An arginine stands out in the site on this target, a GNAT family acetyltransferase from Halobacillus. It sits in a loop, between a phenylalanine and a glycine-rich stretch that leads into a helix.

The target sequence is: MNLFKISPAKLHVADSILRLQFLSYQVEAAIVGFPDLPPCEDTVTSIMESGETFIGAYIGADLVGAISYKIEDNYIDIYRLMVHPEHFRKGIGQSLLRNVIGTYPSKHSYVFTGSENTPAINLYTSHGFHPTHEKEVTPGMFLTRLERSTSEAN

The starting design, a 64-residue minibinder, is: MKTAVDTDAELKKTVEKLEEALERQAAKFFELVENGASKEKLKKFASFIESLQRVYEMSKKALQ

The predicted pose of the binder on its target:
């Protein structure tokens, strides 16, 4: 598995990200218990115009995972973390997260994830993130904000 | 959007959640039939269930 910074401004890259997202979104929706699976509203164009930085995980030519983020002041704002369902249990999510936080050792980071998305919460908490608060985004659906501070205990 | 399933225990639980989601969507499909939903709406919903079934099978394959 190889990690690369990838450009969503390229059409074929944005298309591969969208295809990966379509698969991974259905898993997340099932995990959080959505009674309806709302359609993913991203398009190739919205990914191309997102302004997010993407790191892709590849097995050969196949995109099998991706993480996205923005830098806002002294924080990494993590937007997406996607793993191809056939490639679960290969440490792809862990590798992507470690790559991003390791690239910016002096920056804090935060992420929102579904409060019932236990695998994602476990990944973040095992890498120094801790829950800070919950936010109800629609009736009965909560997001948990997790935050990782740069350690001055280095 | 966050999906990072990295352990056997997490994957087993994820497969269970996908199976539960399929059961719920199957029940919802029959409810739509009983309520007289349009042929077009039923076709779109069936396609959605087929997609969810494929993701379930992909996840089970990763467990093997």
């Amino acid at each position: 598995m190889n990690l690369f910074k990838i450009s969503p401004a390229k059409l074929h890259v944005a298309d591969s990200i969208l295809r990966l997202q379509f698969l991974s979104y259905q898993v997340e929706a099932a995990i959080v218990g959505f009674p309806d699976l709302p359609p993913c509203e991203d398009t190739v164009t919205s990914i191309m115009e997102s302004g997010e930085t993407f790191i892709g995980a590849y097995i050969g030519a196949d995109l099998v995972g991706a993480i996205s983020y923005k830098i806002e002041d002294n924080y990494i704002d993590i937007y997406r973390l996607m793993v191809h369902p056939e490639h679960f249990r290969k440490g792809i999510g862990q590798s992507l997260l470690r790559n991003v936080i390791g690239t910016y050792p002096s920056k804090h980071s935060y992420v929102f994830t579904g409060s019932e998305n236990t695998p994602a919460i476990n990944l973040y908490t095992s890498h120094g993130f801790h829950p800070t608060h919950e936010k109800e985004v629609t009736p009965g659906m909560f997001l948990t904000r997790l935050e990782r501070s740069t350690s001055e205990a280095n | 959007m966050k999906t990072a399933v990295d352990t056997d225990a997490e994957l087993k639980k994820t497969v269970e959640k996908l199976e539960e989601a399929l059961e719920r969507q199957a029940a919802k499909f029959f409810e739509l039939v009983e309520n007289g939903a349009s042929k077009e709406k039923l076709k779109k919903f069936a396609s959605f269930i087929e997609s969810l079934q494929r993701v379930y099978e992909m996840s089970k394959k990763a467990l093997q």

That arginine is the target's R89, and both binder helices reach it. The binder also lays a short opening strand against the target's L81 and V83. Each mutant is compared with the baseline, meaning the best design so far. All structures and binding outcomes here are computed predictions, not measurements.

## D6N, L11T and K17R

Q: The binder's D6 grazes the target's R89 loop, L11 rests on target F88 and R89, and K17 lies against target A30 and I31. Would D6N, L11T and K17R together help or hurt the interaction?

A: Hurt, and badly, according to the prediction. No reliable bound arrangement emerges, so the baseline stays. A shorter, more polar threonine may cover target F88 poorly, but the mutations cannot be judged separately.

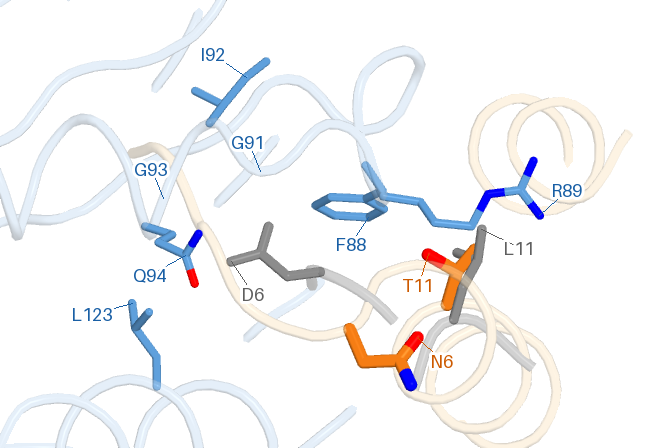
D6N and L11T are laid onto the earlier pose near target F88, R89 and G91, with old side chains gray, new ones orange and target residues blue. The close-ups each come from a single predicted structure, whose polar contacts are dashed; some don't hold up in repeat predictions, and the text doesn't count them.

## D6E

Q: The binder's D6 only brushes target R89, G91 through Q94, and L123. Would the D6E mutant be a stronger or a weaker candidate?

A: Stronger, the prediction suggests, and it becomes the baseline. E6 rests on target G91 and hydrogen-bonds to the backbone of G91, G93 and Q94. The start of a helix exposes backbone NH groups that suit a carboxylate, and glutamate's extra carbon probably brings them within reach.

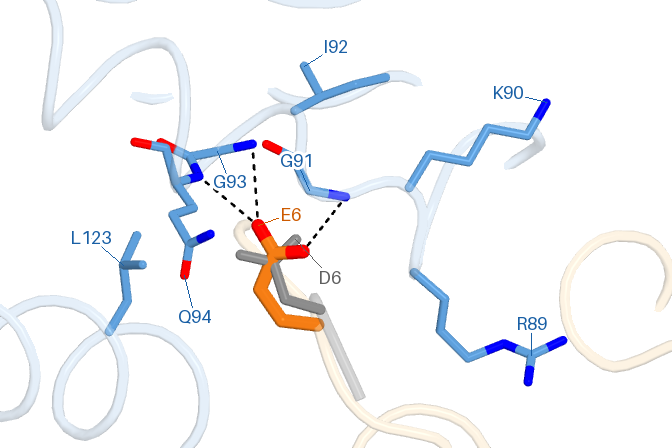
D6E is shown with target R89 through Q94 and L123.

## K2H, T3S and L18V

Q: The binder's K2 hydrogen-bonds to the backbone of target Y79 and F112, T3 touches target S24 and E28, and L18 meets target V27 and A30. Would I regret ordering K2H, T3S and L18V together?

A: Not really; predicted binding is about the same, and the baseline stays. H2 trades the bond to target Y79 for one to Y124, S3 bonds to target S24, and V18 loses target V27. Gains and losses may cancel.

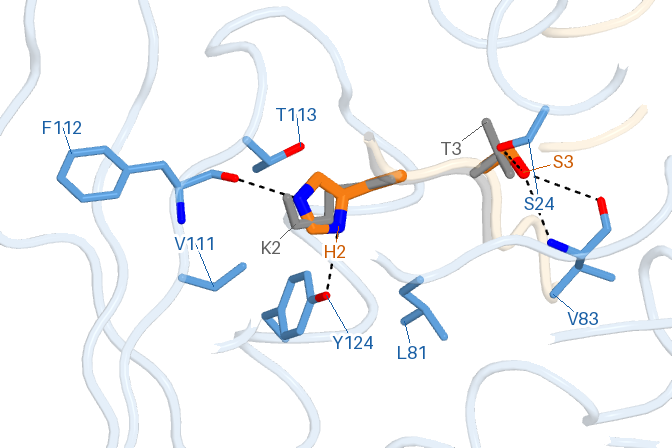
K2H and T3S are shown with target S24, L81, F112 and Y124.

## K13W

Q: The binder's K13, in the first helix, has no lasting contact with the target. How would you describe the impact of K13W?

A: Negligible, as modelled, so it is not kept. W13 does settle against target I31, T118 and P119, but covering this largely nonpolar patch is apparently not enough in this baseline.

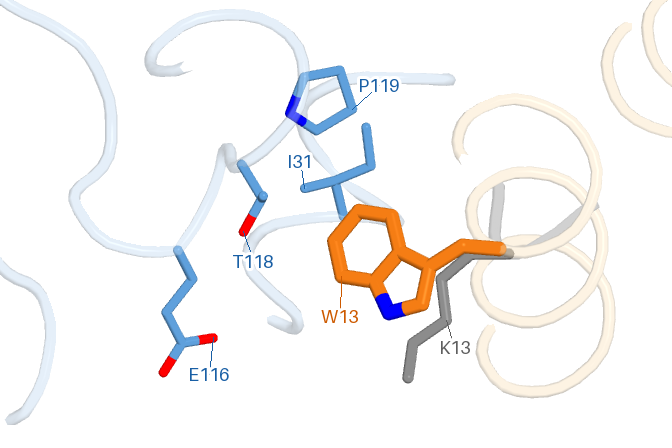
K13W is shown with target I31, T118 and P119.

## D8E

Q: The binder's D8 forms a salt bridge with target R89. Is it true that D8E would leave binding unaffected?

A: Yes, predicted binding is essentially unaffected, and the baseline stays. E8 still leans on target R89 but without the salt bridge, which suggests that this charge pair contributes little.

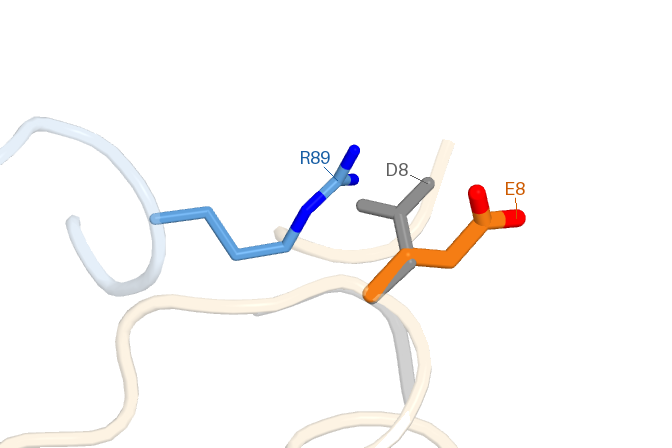
D8E is shown with target R89.

## E6G, L11Y and M58F

Q: The binder's E6 bonds to the backbone around target G93, L11 touches target F88 and R89, and M58 sits against target L23, H84, P85 and E86. How would you characterise the outcome of E6G, L11Y and M58F?

A: Predicted binding is severely impaired, and the mutant is dropped. It finds no dependable placement. Glycine removes the carboxylate and the aromatic rings may crowd the interface, so any of the mutations could be responsible.

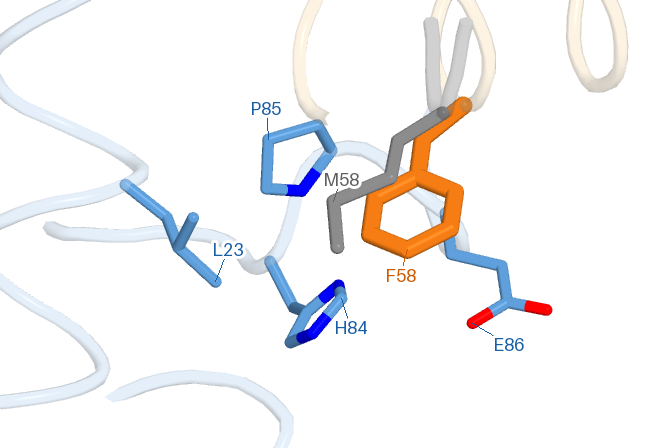
M58F is shown with target L23, H84, P85 and E86.

## T3S and M58A

Q: The binder's T3 pairs backbones with target L81 and touches target S24 and E28, while M58 spans target L23 and H84 through E86. Would T3S with M58A help or hurt?

A: Hurt, by a large computed margin, so the baseline stays. S3 now pairs with target V83 alone, and A58 loses target L23 and H84. Since T3S appears in an earlier neutral mutant, the shortened methionine is the likelier cause.

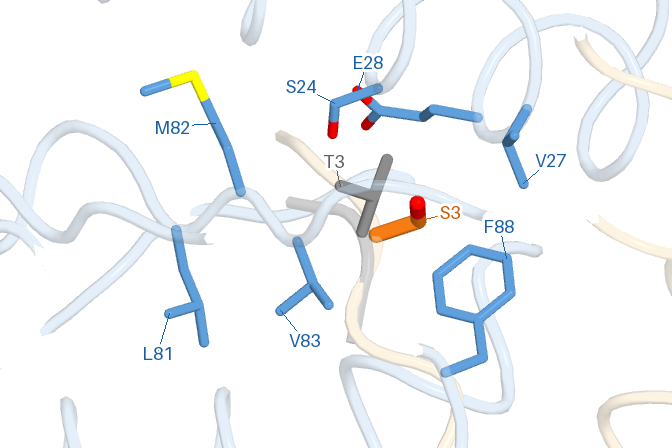
T3S is shown with target S24, E28, L81 and V83.

## T3S, D8E and K13W

Q: The binder's T3 touches target S24 and E28, D8 pairs with target R89, and K13 has no stable partner. Would combining T3S, D8E and K13W make a stronger or a weaker candidate?

A: Stronger, as predicted, and all three enter the baseline. S3 pairs backbones with both L81 and V83 of the target, E8 touches target R89, and W13 covers target I31 and P119. D8E and K13W are each neutral alone, so the gain may come from strand pairing and helix packing acting together.

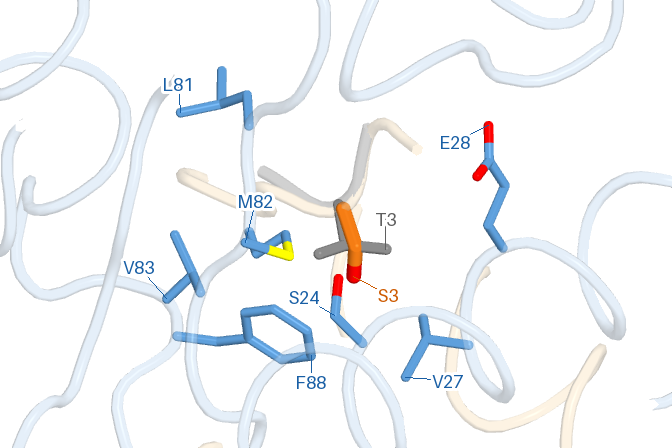
T3S is shown with target S24, L81 and V83.

## W13R

Q: The binder's W13 now lies on target I31 and P119. Is W13R something I'd regret ordering?

A: Probably; predicted binding gets worse, and W13 stays. R13 holds no lasting contact, plausibly because a flexible, charged chain suits this nonpolar patch less than a broad ring does. Given that K13W alone is neutral, the ring's value seems to depend on context.

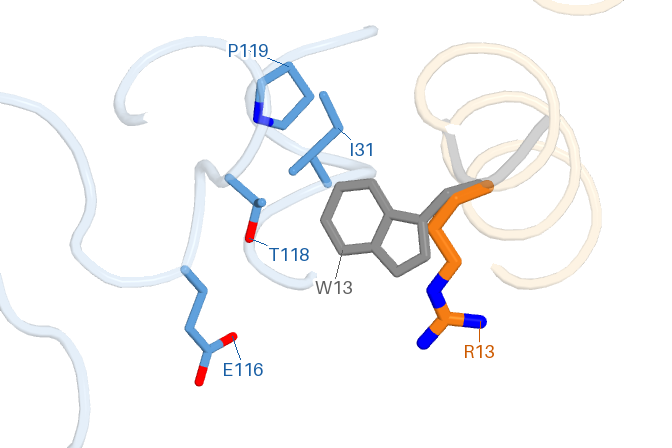
W13R is shown with target I31, T118 and P119.

## T14Y, L52N and M58V

Q: The binder's T14 skims target V27, I31 and P119, L52 meets target Q26 and L37, and M58 covers target L23 and H84 through E86. How would you describe the impact of T14Y, L52N and M58V?

A: Strongly negative in the prediction, and none is kept. No trustworthy complex forms, so the cause is uncertain. Tyrosine may be too bulky, asparagine too polar or valine too short.

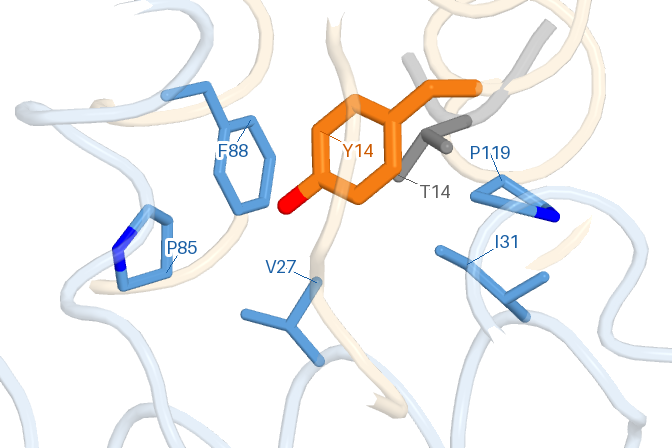
T14Y is shown with target V27, I31, F88 and P119.

## K17E

Q: The binder's K17 rests against target I31. Is it true that K17E would leave binding unaffected?

A: No, predicted binding drops sharply, and K17 stays. The mutant has no convincing bound position. The contact with target I31 does not explain so large a loss, though the reversed charge may matter.

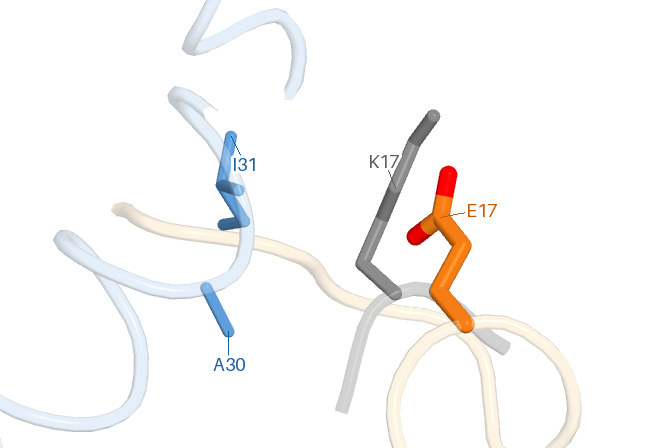
K17E is laid onto the earlier pose beside target A30 and I31.

## A62Y

Q: The binder's A62 touches target E86, and its backbone hydrogen-bonds to target R89. How would you characterise the outcome of A62Y?

A: Modelled binding is greatly impaired, so A62 stays. Y62 hardly meets target E86, and the bond to R89 is gone. A large ring probably keeps this end of the helix from sitting close.

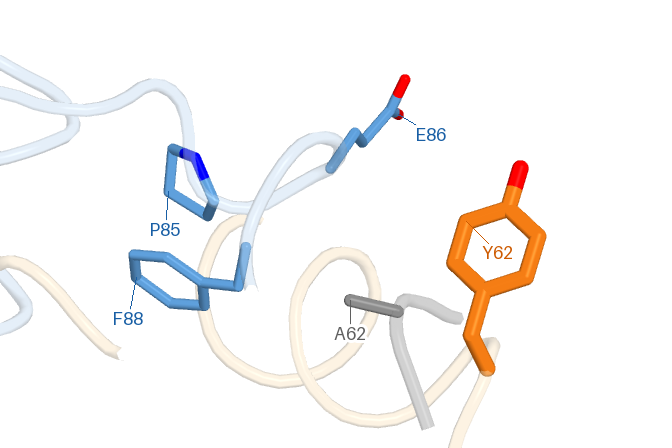
A62Y is shown with target P85, E86 and F88.

## E6R

Q: The binder's E6 hydrogen-bonds to the backbone of target G91, G93 and Q94. Would E6R help or hurt?

A: It is predicted to hurt a great deal, and E6 stays. R6 bonds instead to target Q94, S126 and the backbone of N122, while the binder's S3 loses its pairing with target V83. Arginine donates hydrogen bonds, so it presumably cannot replace an acceptor facing backbone NH groups.

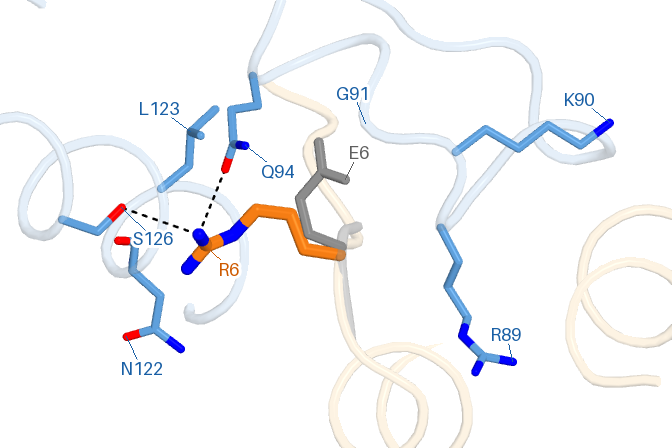
E6R is shown with target G91, Q94, N122 and S126.

## M1Q, V5F and M58Q

Q: The binder's M1 nestles among target Q21, Y25 and M82, V5 touches target F88 and P119, and M58 covers the patch around target P85. Would M1Q, V5F and M58Q make a stronger or a weaker candidate?

A: Far weaker, by the prediction, and the baseline stays. No binding mode is clear enough to inspect. The polar glutamines may replace methionine's packing poorly, or phenylalanine may overfill valine's space.

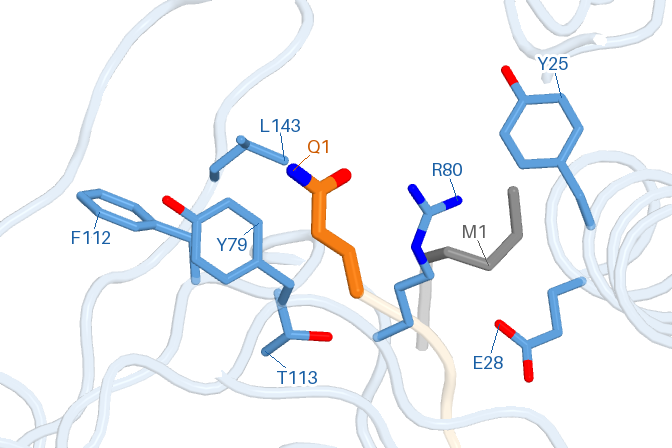
M1Q is shown with target Y25, E28, R80 and F112.

## M1F and A62V

Q: The binder's M1 contacts target Q21, Y25 and M82, and A62 meets target E86 and R89. Would I regret ordering M1F with A62V?

A: Probably; computed binding worsens, and neither is kept. F1 exchanges target M82 for C40, while V62 gains target F88 but loses the bond to R89. The binder's S3 also stops pairing with target V83, hinting that added bulk at one end or both disturbs the fit.

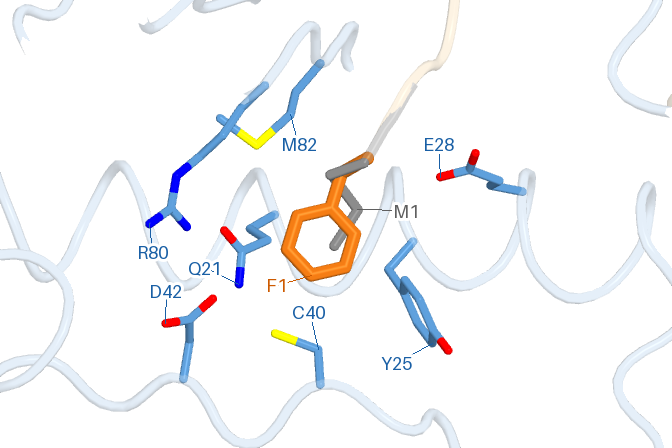
M1F is shown with target Q21, Y25, C40 and M82.

## K2H and E10D

Q: The binder's K2 bonds to the backbone of target Y79 and F112 and touches target V111, T113 and Y124, while its E10 meets target P119 and N122. How would you describe the impact of K2H with E10D?

A: Positive, the prediction indicates, and both join the baseline. H2 keeps the bond to target F112 and trades Y79 for a bond to Y124. D10 keeps the same partners, and the binder's S3 gains a bond to target S24. Histidine may suit this partly polar pocket, but K2H also appears in a neutral mutant, so it cannot take sole credit.

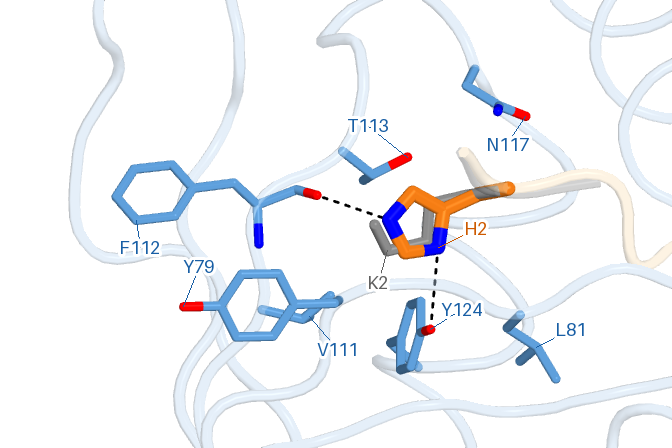
K2H is shown with target Y79, F112, T113 and Y124.

## A4W

Q: The binder's A4 touches only target L81. Is it true that A4W would leave binding unaffected?

A: No, binding is expected to drop, and A4 stays. W4 reaches widely, including to target V83, L97, L123 and Y124. However, the binder's S3 loses its bond to target S24, and E6 swaps the backbone of target Q94 for that of K90 and I92. The ring may gain its contacts by displacing its neighbours.

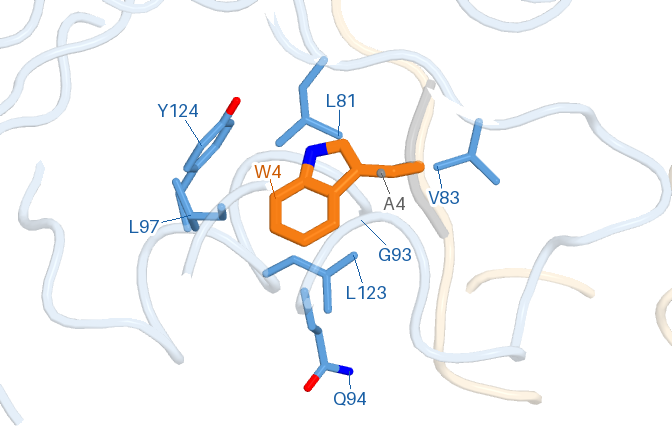
A4W is shown with target L81, V83, L97 and Y124.

## F48L and L52P

Q: The binder's F48 and L52, in the second helix, both lean on target F34. How would you characterise the outcome of F48L with L52P?

A: Predicted binding is impaired, and the baseline stays. L48 has no consistent partner, P52 touches target Q26 and L37 instead, and the binder's Q25 also leaves target F34. Lost packing around that ring is a plausible cause, as is proline's tendency to distort helices.

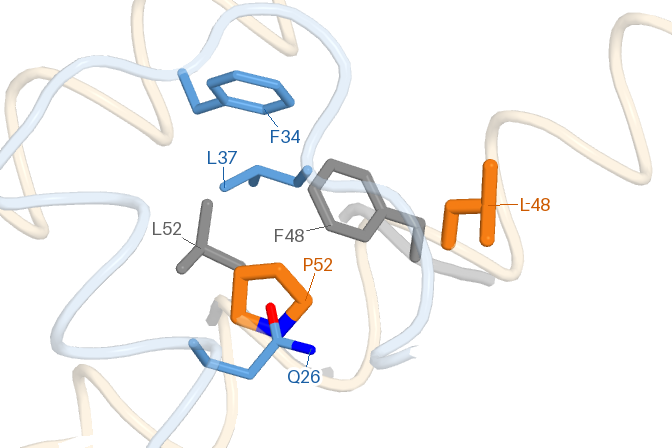
L52P and F48L are shown with target Q26, F34 and L37.

## E19K, K43Q and R54L

Q: The binder's E19, K43 and R54 make no sustained contact with the target. Would E19K, K43Q and R54L help or hurt?

A: Neither, really, as modelled, so the baseline stays. The new side chains also remain off the target, which probably explains the tolerance. The binder's Q25 loses contact with target F34 at no evident cost.

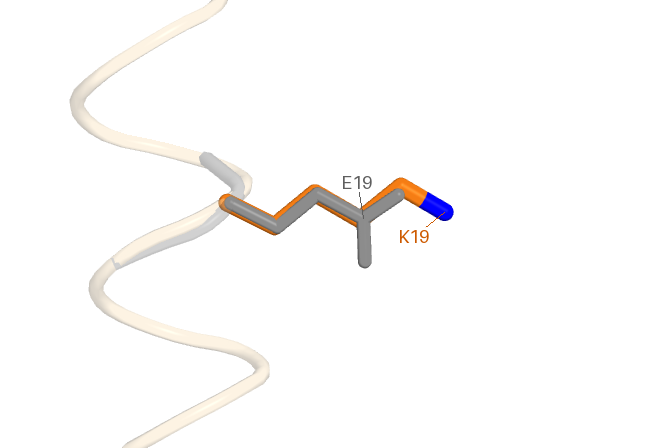
E19K is shown, with no target residue near enough to draw.

## What the target wants

The best design carries K2H, T3S, D6E, D8E, E10D and K13W. Its predicted binding is far better than that of the starting design, and its interface is modelled with confidence.

Its sequence is: MHSAVETEADLKWTVEKLEEALERQAAKFFELVENGASKEKLKKFASFIESLQRVYEMSKKALQ

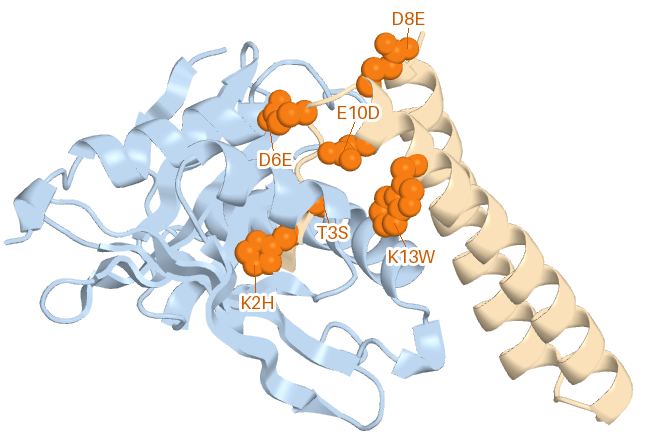
The final complex is shown with the target pale blue, the binder pale orange and the side chains that differ from the start as orange spheres.

The predictions favor an opening strand that pairs with target L81 and V83, followed by glutamate at binder position 6 to engage the backbone of target G91, G93 and Q94. Both reach and charge seem to count there, since aspartate does worse and arginine far worse. Alanine is preferred to tryptophan at position 4. The binder's H2 and S3 are favored in combination with other mutations, while M1 and V5 supply nonpolar packing.

Along the binder's helices, the predictions favor tryptophan at 13 over target I31 and P119, at least alongside S3 and E8, as well as lysine at 17 and a small residue at 62. Nonpolar L11, F48, L52 and M58 also look worth keeping, though that evidence comes only from combined mutations. Positions 19, 43 and 54 appear tolerant.

The changes to avoid are charge reversal at binder positions 6 or 17, large rings at 4 or 62, and probably replacing M58 or putting proline in the second helix. Extra contacts alone do not ensure better predicted binding.